# An antibody Fv against an archaeal YggU-family protein

The target is a putative ACR of the YggU family from Archaea, possibly a single domain of the full protein. Its site combines an exposed strand, the loop that follows it, and the C-terminal helix and tail.

Target sequence: MEAIMNALIRTGKKKFGLSFDSENELLIIEITENPEKGKANKEIIKELKKFFKSEIELVSGLKSKKKRIKISLPKQEVLNLLNNTN

Starting Fv: VH: QVQLVQSGGEVKKPGASVKVSCKASGYNITEGSISWVRQAPGQGLEWMGWIKPKKGKIKYAQKVQGRVSMTIDTHTSTANMELRSLRSDDTAVYYCAKWNYIIDIIKNIGPTVVWGQGTTVTVSS VL: DVVMTQSPLSLPVTLGQPASISCRSSQSLVDKYGFTYLSWFQQRPGQSPRRLIYKVSNRDSGVPDRFSGSGSGTDFTLKISRVEAEDVGVYYCMQDYTESYTFGGGTKVEIK

Backbone model:
Amino acid sequence: MEAIMNALIRTGKKKFGLSFDSENELLIIEITENPEKGKANKEIIKELKKFFKSEIELVSGLKSKKKRIKISLPKQEVLNLLNNTN
Amino acid sequence: QVQLVQSGGEVKKPGASVKVSCKASGYNITEGSISWVRQAPGQGLEWMGWIKPKKGKIKYAQKVQGRVSMTIDTHTSTANMELRSLRSDDTAVYYCAKWNYIIDIIKNIGPTVVWGQGTTVTVSS
Amino acid sequence: DVVMTQSPLSLPVTLGQPASISCRSSQSLVDKYGFTYLSWFQQRPGQSPRRLIYKVSNRDSGVPDRFSGSGSGTDFTLKISRVEAEDVGVYYCMQDYTESYTFGGGTKVEIK
Repeated sequence: MEAIMNALIRTGKKKFGLSFDSENELLIIEITENPEKGKANKEIIKELKKFFKSEIELVSGLKSKKKRIKISLPKQEVLNLLNNTN
Repeated sequence: QVQLVQSGGEVKKPGASVKVSCKASGYNITEGSISWVRQAPGQGLEWMGWIKPKKGKIKYAQKVQGRVSMTIDTHTSTANMELRSLRSDDTAVYYCAKWNYIIDIIKNIGPTVVWGQGTTVTVSS
Repeated sequence: DVVMTQSPLSLPVTLGQPASISCRSSQSLVDKYGFTYLSWFQQRPGQSPRRLIYKVSNRDSGVPDRFSGSGSGTDFTLKISRVEAEDVGVYYCMQDYTESYTFGGGTKVEIK
């Protein structure tokens, strides 16, 4: 049971950020690392594992700011977590 | 700060057309959607349609279908609504409203709706 | 189109007392993931509308916690736990479950 989510990555930020565009089902991920030497990808995986408490895999876009991300949770559960702002 | 500023009020004769503009500042006008809502004197809110620029989609309310056009000009950050073949029962305050569907999960900020100040259109002979 | 029916049409209230507004939809507003697309708007005299509640029970930023929403399926309620003078105005429910959004007819809240 897994979900594939489209993501847009913004690098060079002071703190990790996570937003969700609910209309386009798009993750917006702000990270502190620059895109060099895979550091950005490692930060994304680390921080998303913390949030979703699940395995995270970058399916496509390893060298791109537009990525597809696999989350080892059912899509309904992913959407519930992203739509709850409490 | 997201803000929607609308064009000024207008007086029109039956059969004419009106174009109401809505200038957005403080956000990307292509994000989310713009709805148009009108309110006749002493009456409730009536949805007229929406435009979703990124999806390239428009939906008009049945009551105004065929008489209304909604457009976005990204260079000027302006949404426009044109209502043609005006009738006296089109007299109303016309609002633009911006739906933003972005949820900031870290800051715990949900989606937002911002309204313009309204534009009074009076249709009389 | 989905018909949204509000009651009462007029609601005179005493300051500091609770108020309750009902909204009923002509069809279910629940999607396949269980999300319900019902919002509440407030319009103070002479002002543009403002959203208070989205998806039944979620308060918009800056909305006081005396406002709460509840309901399911086709029956929804907006409650004000203790009415303040600034709460005077007209309240509208709205559905955005279908592509053709519809508002309820409105409930005028006034201080008696």

All structures and binding outcomes here come from computation, not measurement. Numbering is sequential along each chain and follows no antibody scheme.

In the starting model, CDR-H3 pairs backbone to backbone with the target's L18, F20 and S22, and heavy-chain I105 rests against target L18, F51 and L82. CDR-H2 meets E23 in the loop, while the light chain covers the helix from Q76 to N83. Each candidate is built on the running best and compared with it.

## The target's strand and C-terminal end

The first candidate changes I to Y at heavy-chain position 106, where the isoleucine lies against target F16, G17 and L18. The prediction is essentially unchanged. Tyrosine keeps F16 and L18 but not G17, so there seems to be room for a ring without any profit from it. The starting design remains the running best.

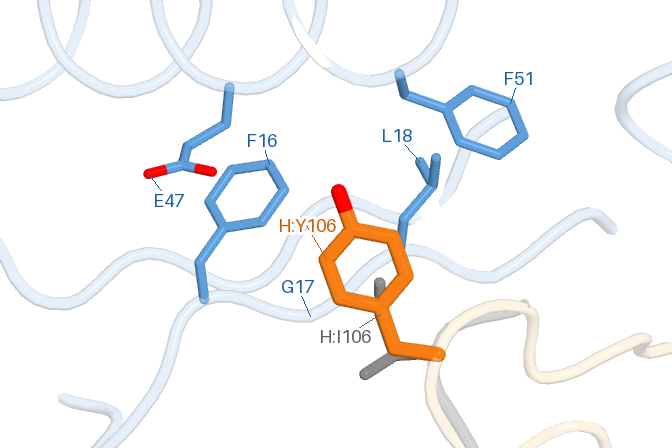
Heavy-chain I to Y at position 106 near target F16, G17 and L18, with the old side chain gray, the new one orange and target residues blue. The close-ups each come from a single predicted structure, whose polar contacts are dashed; only those that persist from model to model count as bonds in the text.

Next comes Y to F at light-chain position 54, a framework tyrosine that only grazes target T85. This candidate ranks lower. Phenylalanine has no lasting contact with the target, although heavy-chain K55 gains a salt bridge to E23 and a hydrogen bond to N24. The hydroxyl may matter locally, but the contacts do not explain the loss.

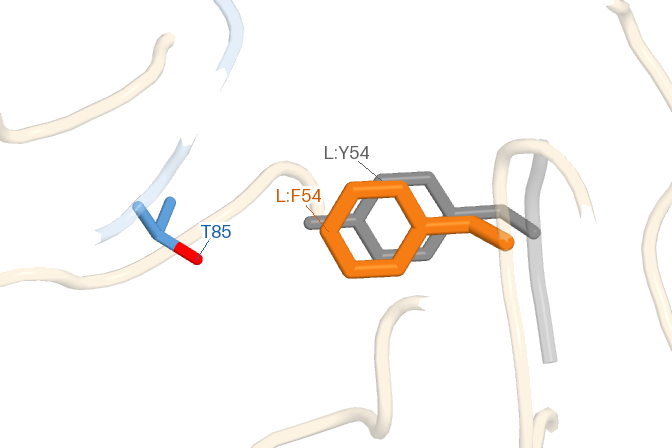
Light-chain Y to F at position 54, with target T85.

Heavy-chain I103 makes a backbone hydrogen bond with target F20 and leans on N83. Replacing I with L at position 103 is expected to hurt. The backbone bond survives and neighboring residues pick up contacts, but the N83 contact goes. Isoleucine's β-branch probably suits an extended strand better and points the side chain toward the helix.

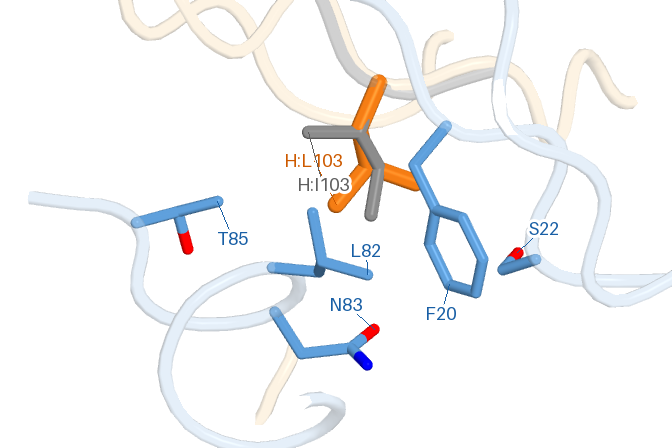
Heavy-chain I to L at position 103, with target F20, L82 and N83.

## The light chain along the helix

At light-chain position 55, K to T replaces a lysine that hydrogen-bonds to target N83. The change is predicted to weaken binding greatly. Threonine makes no persistent contact, presumably because it is too short, and a new salt bridge from heavy-chain K55 to target E23 does not compensate.

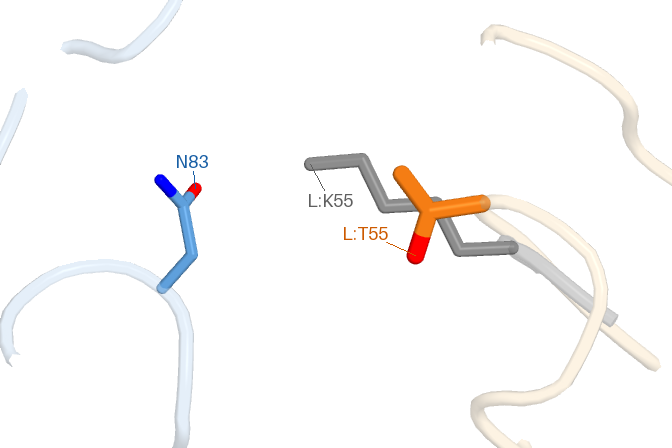
Light-chain K to T at position 55, with target N83.

Light-chain F35 sits against L79, N80 and N83 on the target helix. With F to R at position 35, the candidate comes out far behind in the prediction. Arginine instead forms a salt bridge with target E25. Light-chain Y33 loses its bond to Q76, and heavy-chain K52 and K55 lose their packing against E23. A charge pair seems a poor exchange for a ring seated on the helix.

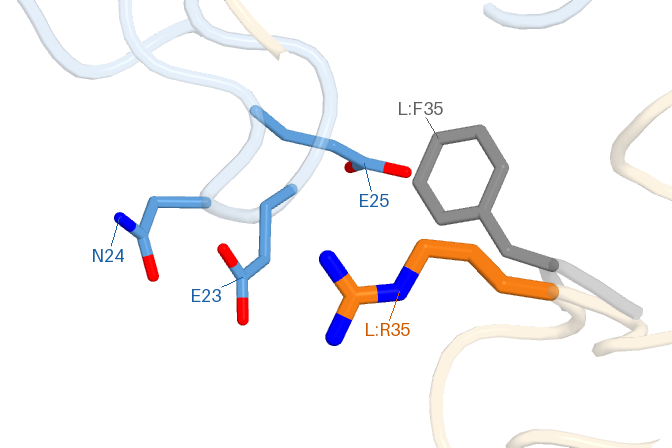
Light-chain F to R at position 35, with target E23, N24 and E25 and the old binder laid onto the new pose.

## The middle of CDR-H3

The next replacement is D to G at heavy-chain position 104, whose aspartate just brushes target L18 and S19. It is computed to be strongly unfavorable, and the Fv can no longer be placed confidently on the target. This residue lies between the strand-pairing I103 and I105, so it may help hold a shape that flexible glycine cannot maintain.

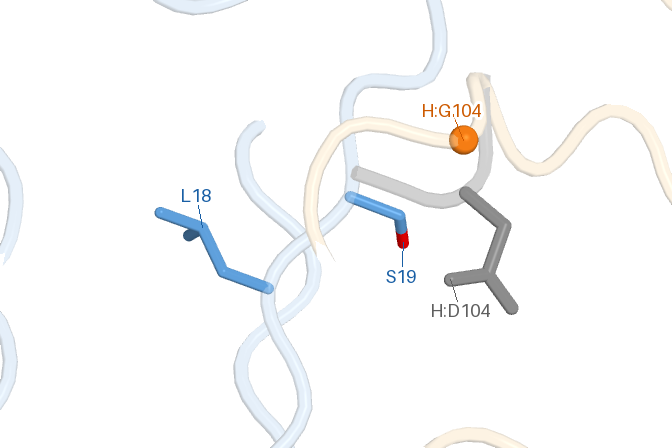
Heavy-chain D to G at position 104, with target L18 and S19.

## CDR-L1 and CDR-L2

Light-chain Y33 lies against target Q76 and L79, and its backbone hydrogen-bonds to Q76. Changing Y to K at position 33 ranks lower. The lysine trades those contacts for a salt bridge with E25, and light-chain F35 loses touch with N83. As at position 35, reaching E25 appears to come at the expense of the helix.

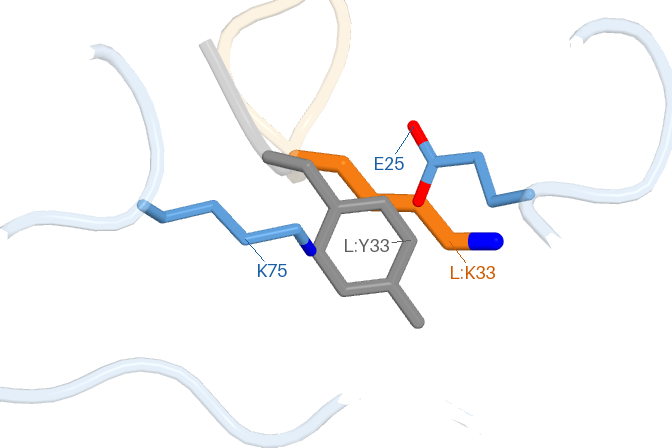
Light-chain Y to K at position 33, with target E25 and K75 and the old binder laid onto the new pose.

Another candidate puts K to Q at light-chain position 55, again replacing the partner of target N83. It ranks far lower. Glutamine can donate a hydrogen bond, yet here it only skims N83, and added bonds from heavy-chain K55 to E23 and N24 do not make up for it. Taken with threonine, this suggests that lysine's reach, its charge or both are needed.

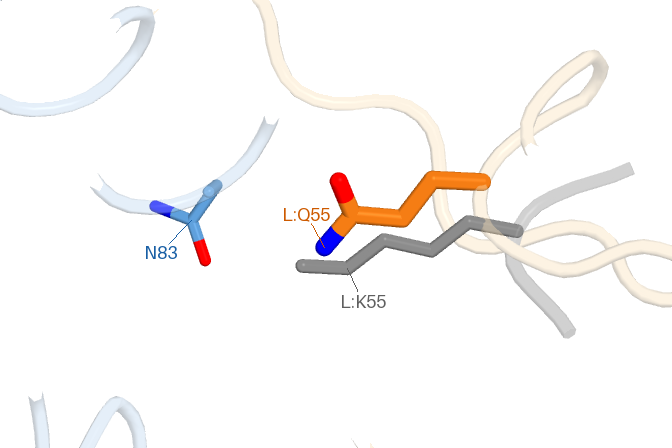
Light-chain K to Q at position 55, with target N83.

## The heavy chain around D21 and E23

At heavy-chain position 32, G to L adds a side chain where glycine has only a glancing contact with target E23. The candidate comes out level in the prediction. Leucine finds no regular partner, although heavy-chain S33 now hydrogen-bonds to E23 and heavy-chain I102 reaches I28. The added bulk seems tolerated but unused.

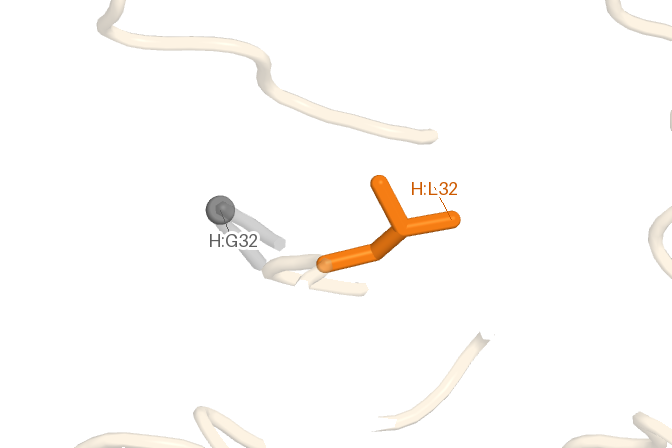
Heavy-chain G to L at position 32, with the old binder laid onto the new pose and no target residue close enough to draw.

Heavy-chain I102 rests on target D21. The replacement I to R at position 102 is expected to hurt badly. Arginine forms no salt bridge with the aspartate, lying instead over S19 and I28 and close to the target's R10. Repulsion is a likely cause, perhaps along with the loss of a strand-favoring residue.

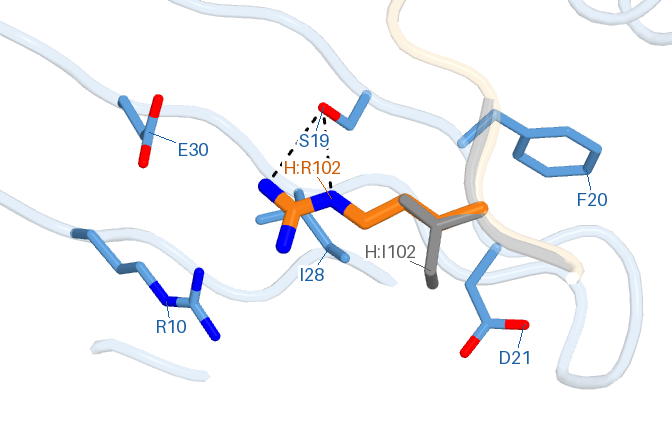
Heavy-chain I to R at position 102, with target R10, S19, D21 and I28.

The next candidate carries N to S at heavy-chain position 100, where the asparagine makes no sustained contact with the target. It comes out ahead in the prediction and becomes the running best. Serine does not contact the target either. However, heavy-chain I106 gains a backbone bond with L18, and heavy-chain K55 bonds to E23 and N24. Those gains also appear in lower-ranking candidates, so they cannot be the whole explanation. A smaller residue near the base of CDR-H3 may let the loop settle better.

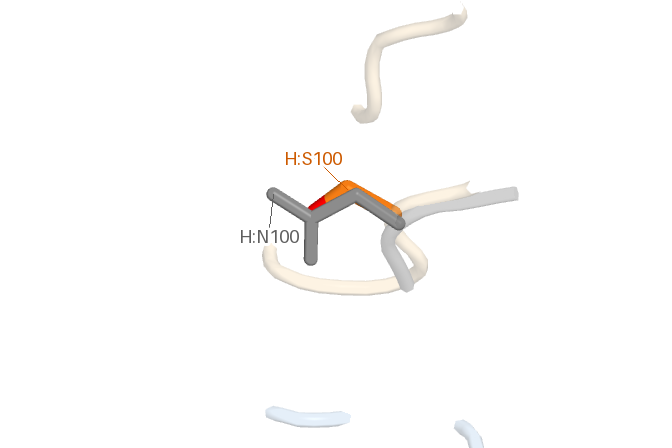
Heavy-chain N to S at position 100, with no target residue close enough to draw.

## CDR-L2 at the end of the helix

With heavy-chain S100 in place, N to K at light-chain position 58 replaces an asparagine that lightly touches target N86. This is predicted to strengthen binding. Lysine hydrogen-bonds to the backbone of N83, while heavy-chain K55 loses its salt bridge to E23. Carbonyls at a helix's C-terminal end often lack partners, which probably makes this a good place for a long, positive donor. The running best now carries both replacements.

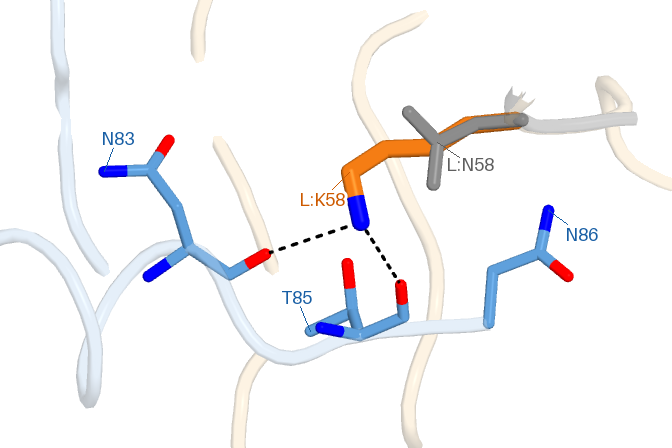
Light-chain N to K at position 58, with target N83, T85 and N86.

## CDR-H3 along the strand and tail

Back at heavy-chain position 106, I to P replaces the residue covering target F16, G17 and L18. The candidate ranks far lower, and no reliable binding arrangement emerges. Since tyrosine is tolerated, the problem probably lies in the backbone. Proline lacks an amide hydrogen and restricts the chain right beside the strand pairing.

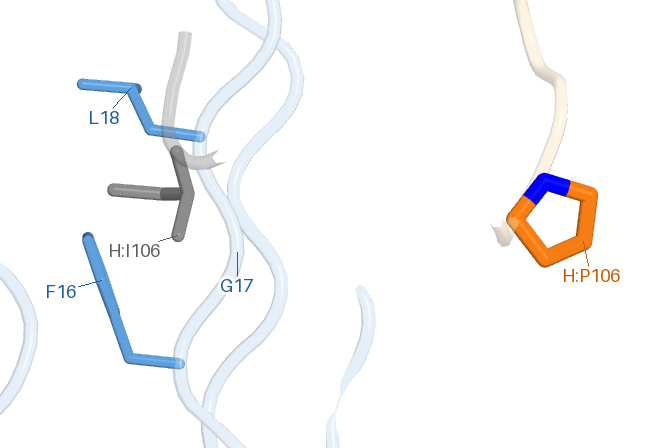
Heavy-chain I to P at position 106, with target F16, G17 and L18 and the variant laid onto the earlier design's pose.

Heavy-chain D104 now has marginal contacts with target L18, S19 and T85. Changing D to T at position 104 is computed to be highly unfavorable. Threonine still brushes L18 and S19, but the Fv sits differently. Heavy-chain I102, I105 and I109 gain contacts, while heavy-chain Y101 loses its bonds to S22 and heavy-chain I103 leaves N83. Both threonine and glycine fall far behind, so the carboxylate may have a role in organizing the loop.

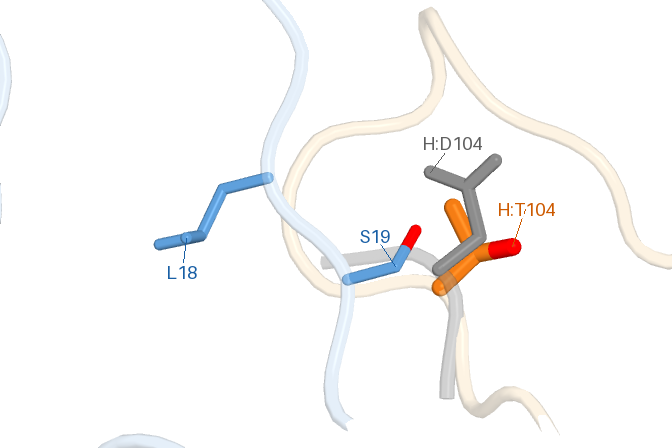
Heavy-chain D to T at position 104, with target L18 and S19.

At heavy-chain position 108, N to G removes a side chain that lies against target T85 and hydrogen-bonds to the backbone of N86. The prediction puts this candidate behind. Glycine keeps only a faint contact with T85, which likely leaves the target's tail less firmly held.

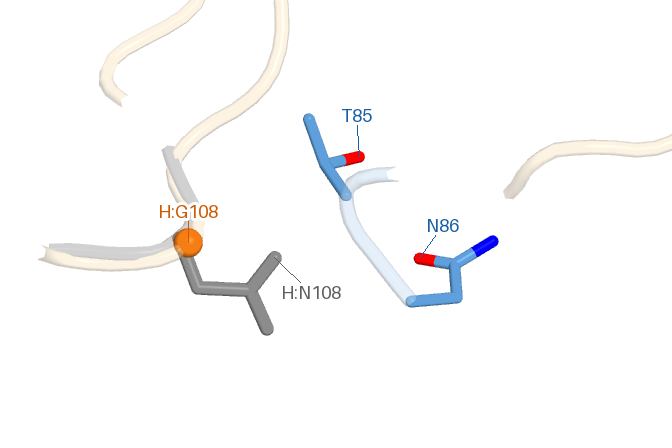
Heavy-chain N to G at position 108, with target T85 and N86.

## CDR-L1 at the start of the helix

In the running best, light-chain Y33 touches target K75, Q76 and L79 and retains its backbone bond to Q76. The replacement Y to H at position 33 makes no clear difference to the ranking and is not carried forward. Histidine keeps that bond and the L79 contact, and heavy-chain K55 regains its salt bridge to E23. A smaller ring appears sufficient.

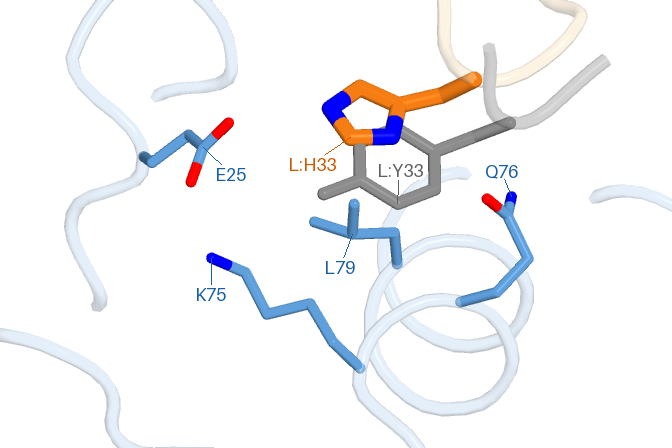
Light-chain Y to H at position 33, with target K75, Q76 and L79.

The same tyrosine, with the same helix contacts, is next changed from Y to P at light-chain position 33. Binding is predicted to weaken sharply. Proline still touches Q76 and keeps the backbone bond, but no longer reaches L79 or K75. Tyrosine and histidine both cover L79, whereas lysine and proline do not, which points to that contact as important. Proline may also strain the loop.

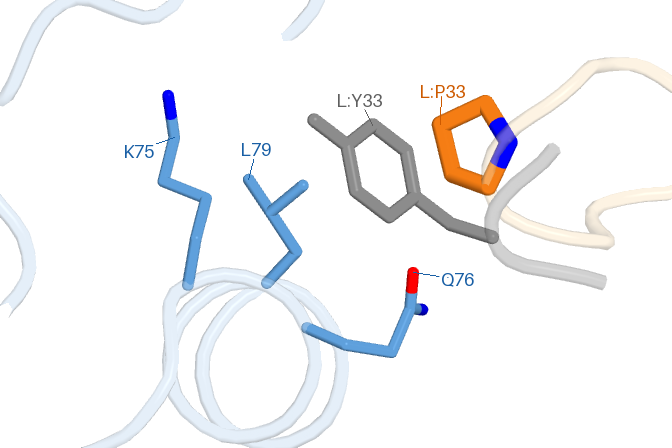
Light-chain Y to P at position 33, with target K75, Q76 and L79.

## CDR-H2 beside the acidic loop

At heavy-chain position 55, K to I replaces a lysine lying against target E23. The candidate ranks about level, so the lysine stays. Isoleucine merely grazes N24. This fits the way the lysine's salt bridge comes and goes without tracking the outcomes, and suggests the position is peripheral.

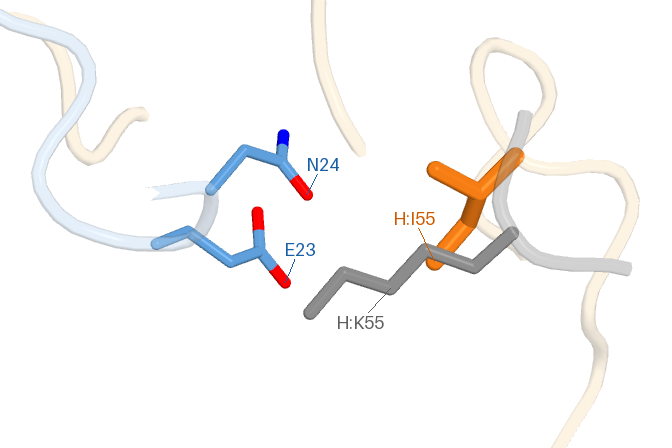
Heavy-chain K to I at position 55, with target E23 and N24.

## The whole interface

The best design overall carries N to S at heavy-chain position 100 and N to K at light-chain position 58. It ranks higher than the start, and its interface is predicted with confidence.

Final Fv: VH: QVQLVQSGGEVKKPGASVKVSCKASGYNITEGSISWVRQAPGQGLEWMGWIKPKKGKIKYAQKVQGRVSMTIDTHTSTANMELRSLRSDDTAVYYCAKWSYIIDIIKNIGPTVVWGQGTTVTVSS VL: DVVMTQSPLSLPVTLGQPASISCRSSQSLVDKYGFTYLSWFQQRPGQSPRRLIYKVSKRDSGVPDRFSGSGSGTDFTLKISRVEAEDVGVYYCMQDYTESYTFGGGTKVEIK

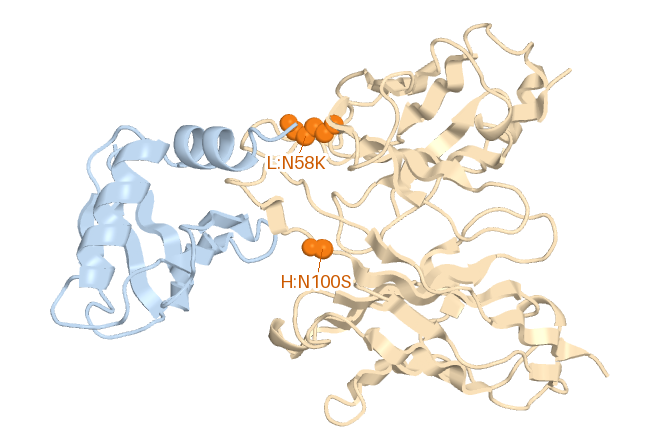
The final complex, with the target pale blue, the binder pale orange and the side chains that differ from the start as orange spheres.

The predictions favor a CDR-H3 that extends the target's sheet, with heavy-chain Y101, I103 and I105 pairing with S22, F20 and L18. In the heavy chain, they favor isoleucine at 102 and 103, aspartate at 104 despite its sparse contacts, isoleucine or tyrosine at 106, asparagine at 108 to hold the tail, and a small serine at 100. Heavy-chain I105 against the hydrophobic patch and K52 paired with E23 are part of the final interface, but neither is tested by replacement.

On the helix, the predictions favor rings at light-chain positions 33 and 35 covering target L79, and lysines at light-chain 55 and 58 bonding to N83. They also prefer tyrosine to phenylalanine at light-chain 54. They disfavor glycine or proline at the CDR-H3 positions where these are tried, proline at light-chain 33, positive charge near target R10, and salt bridges to E25 that cost contact with the helix.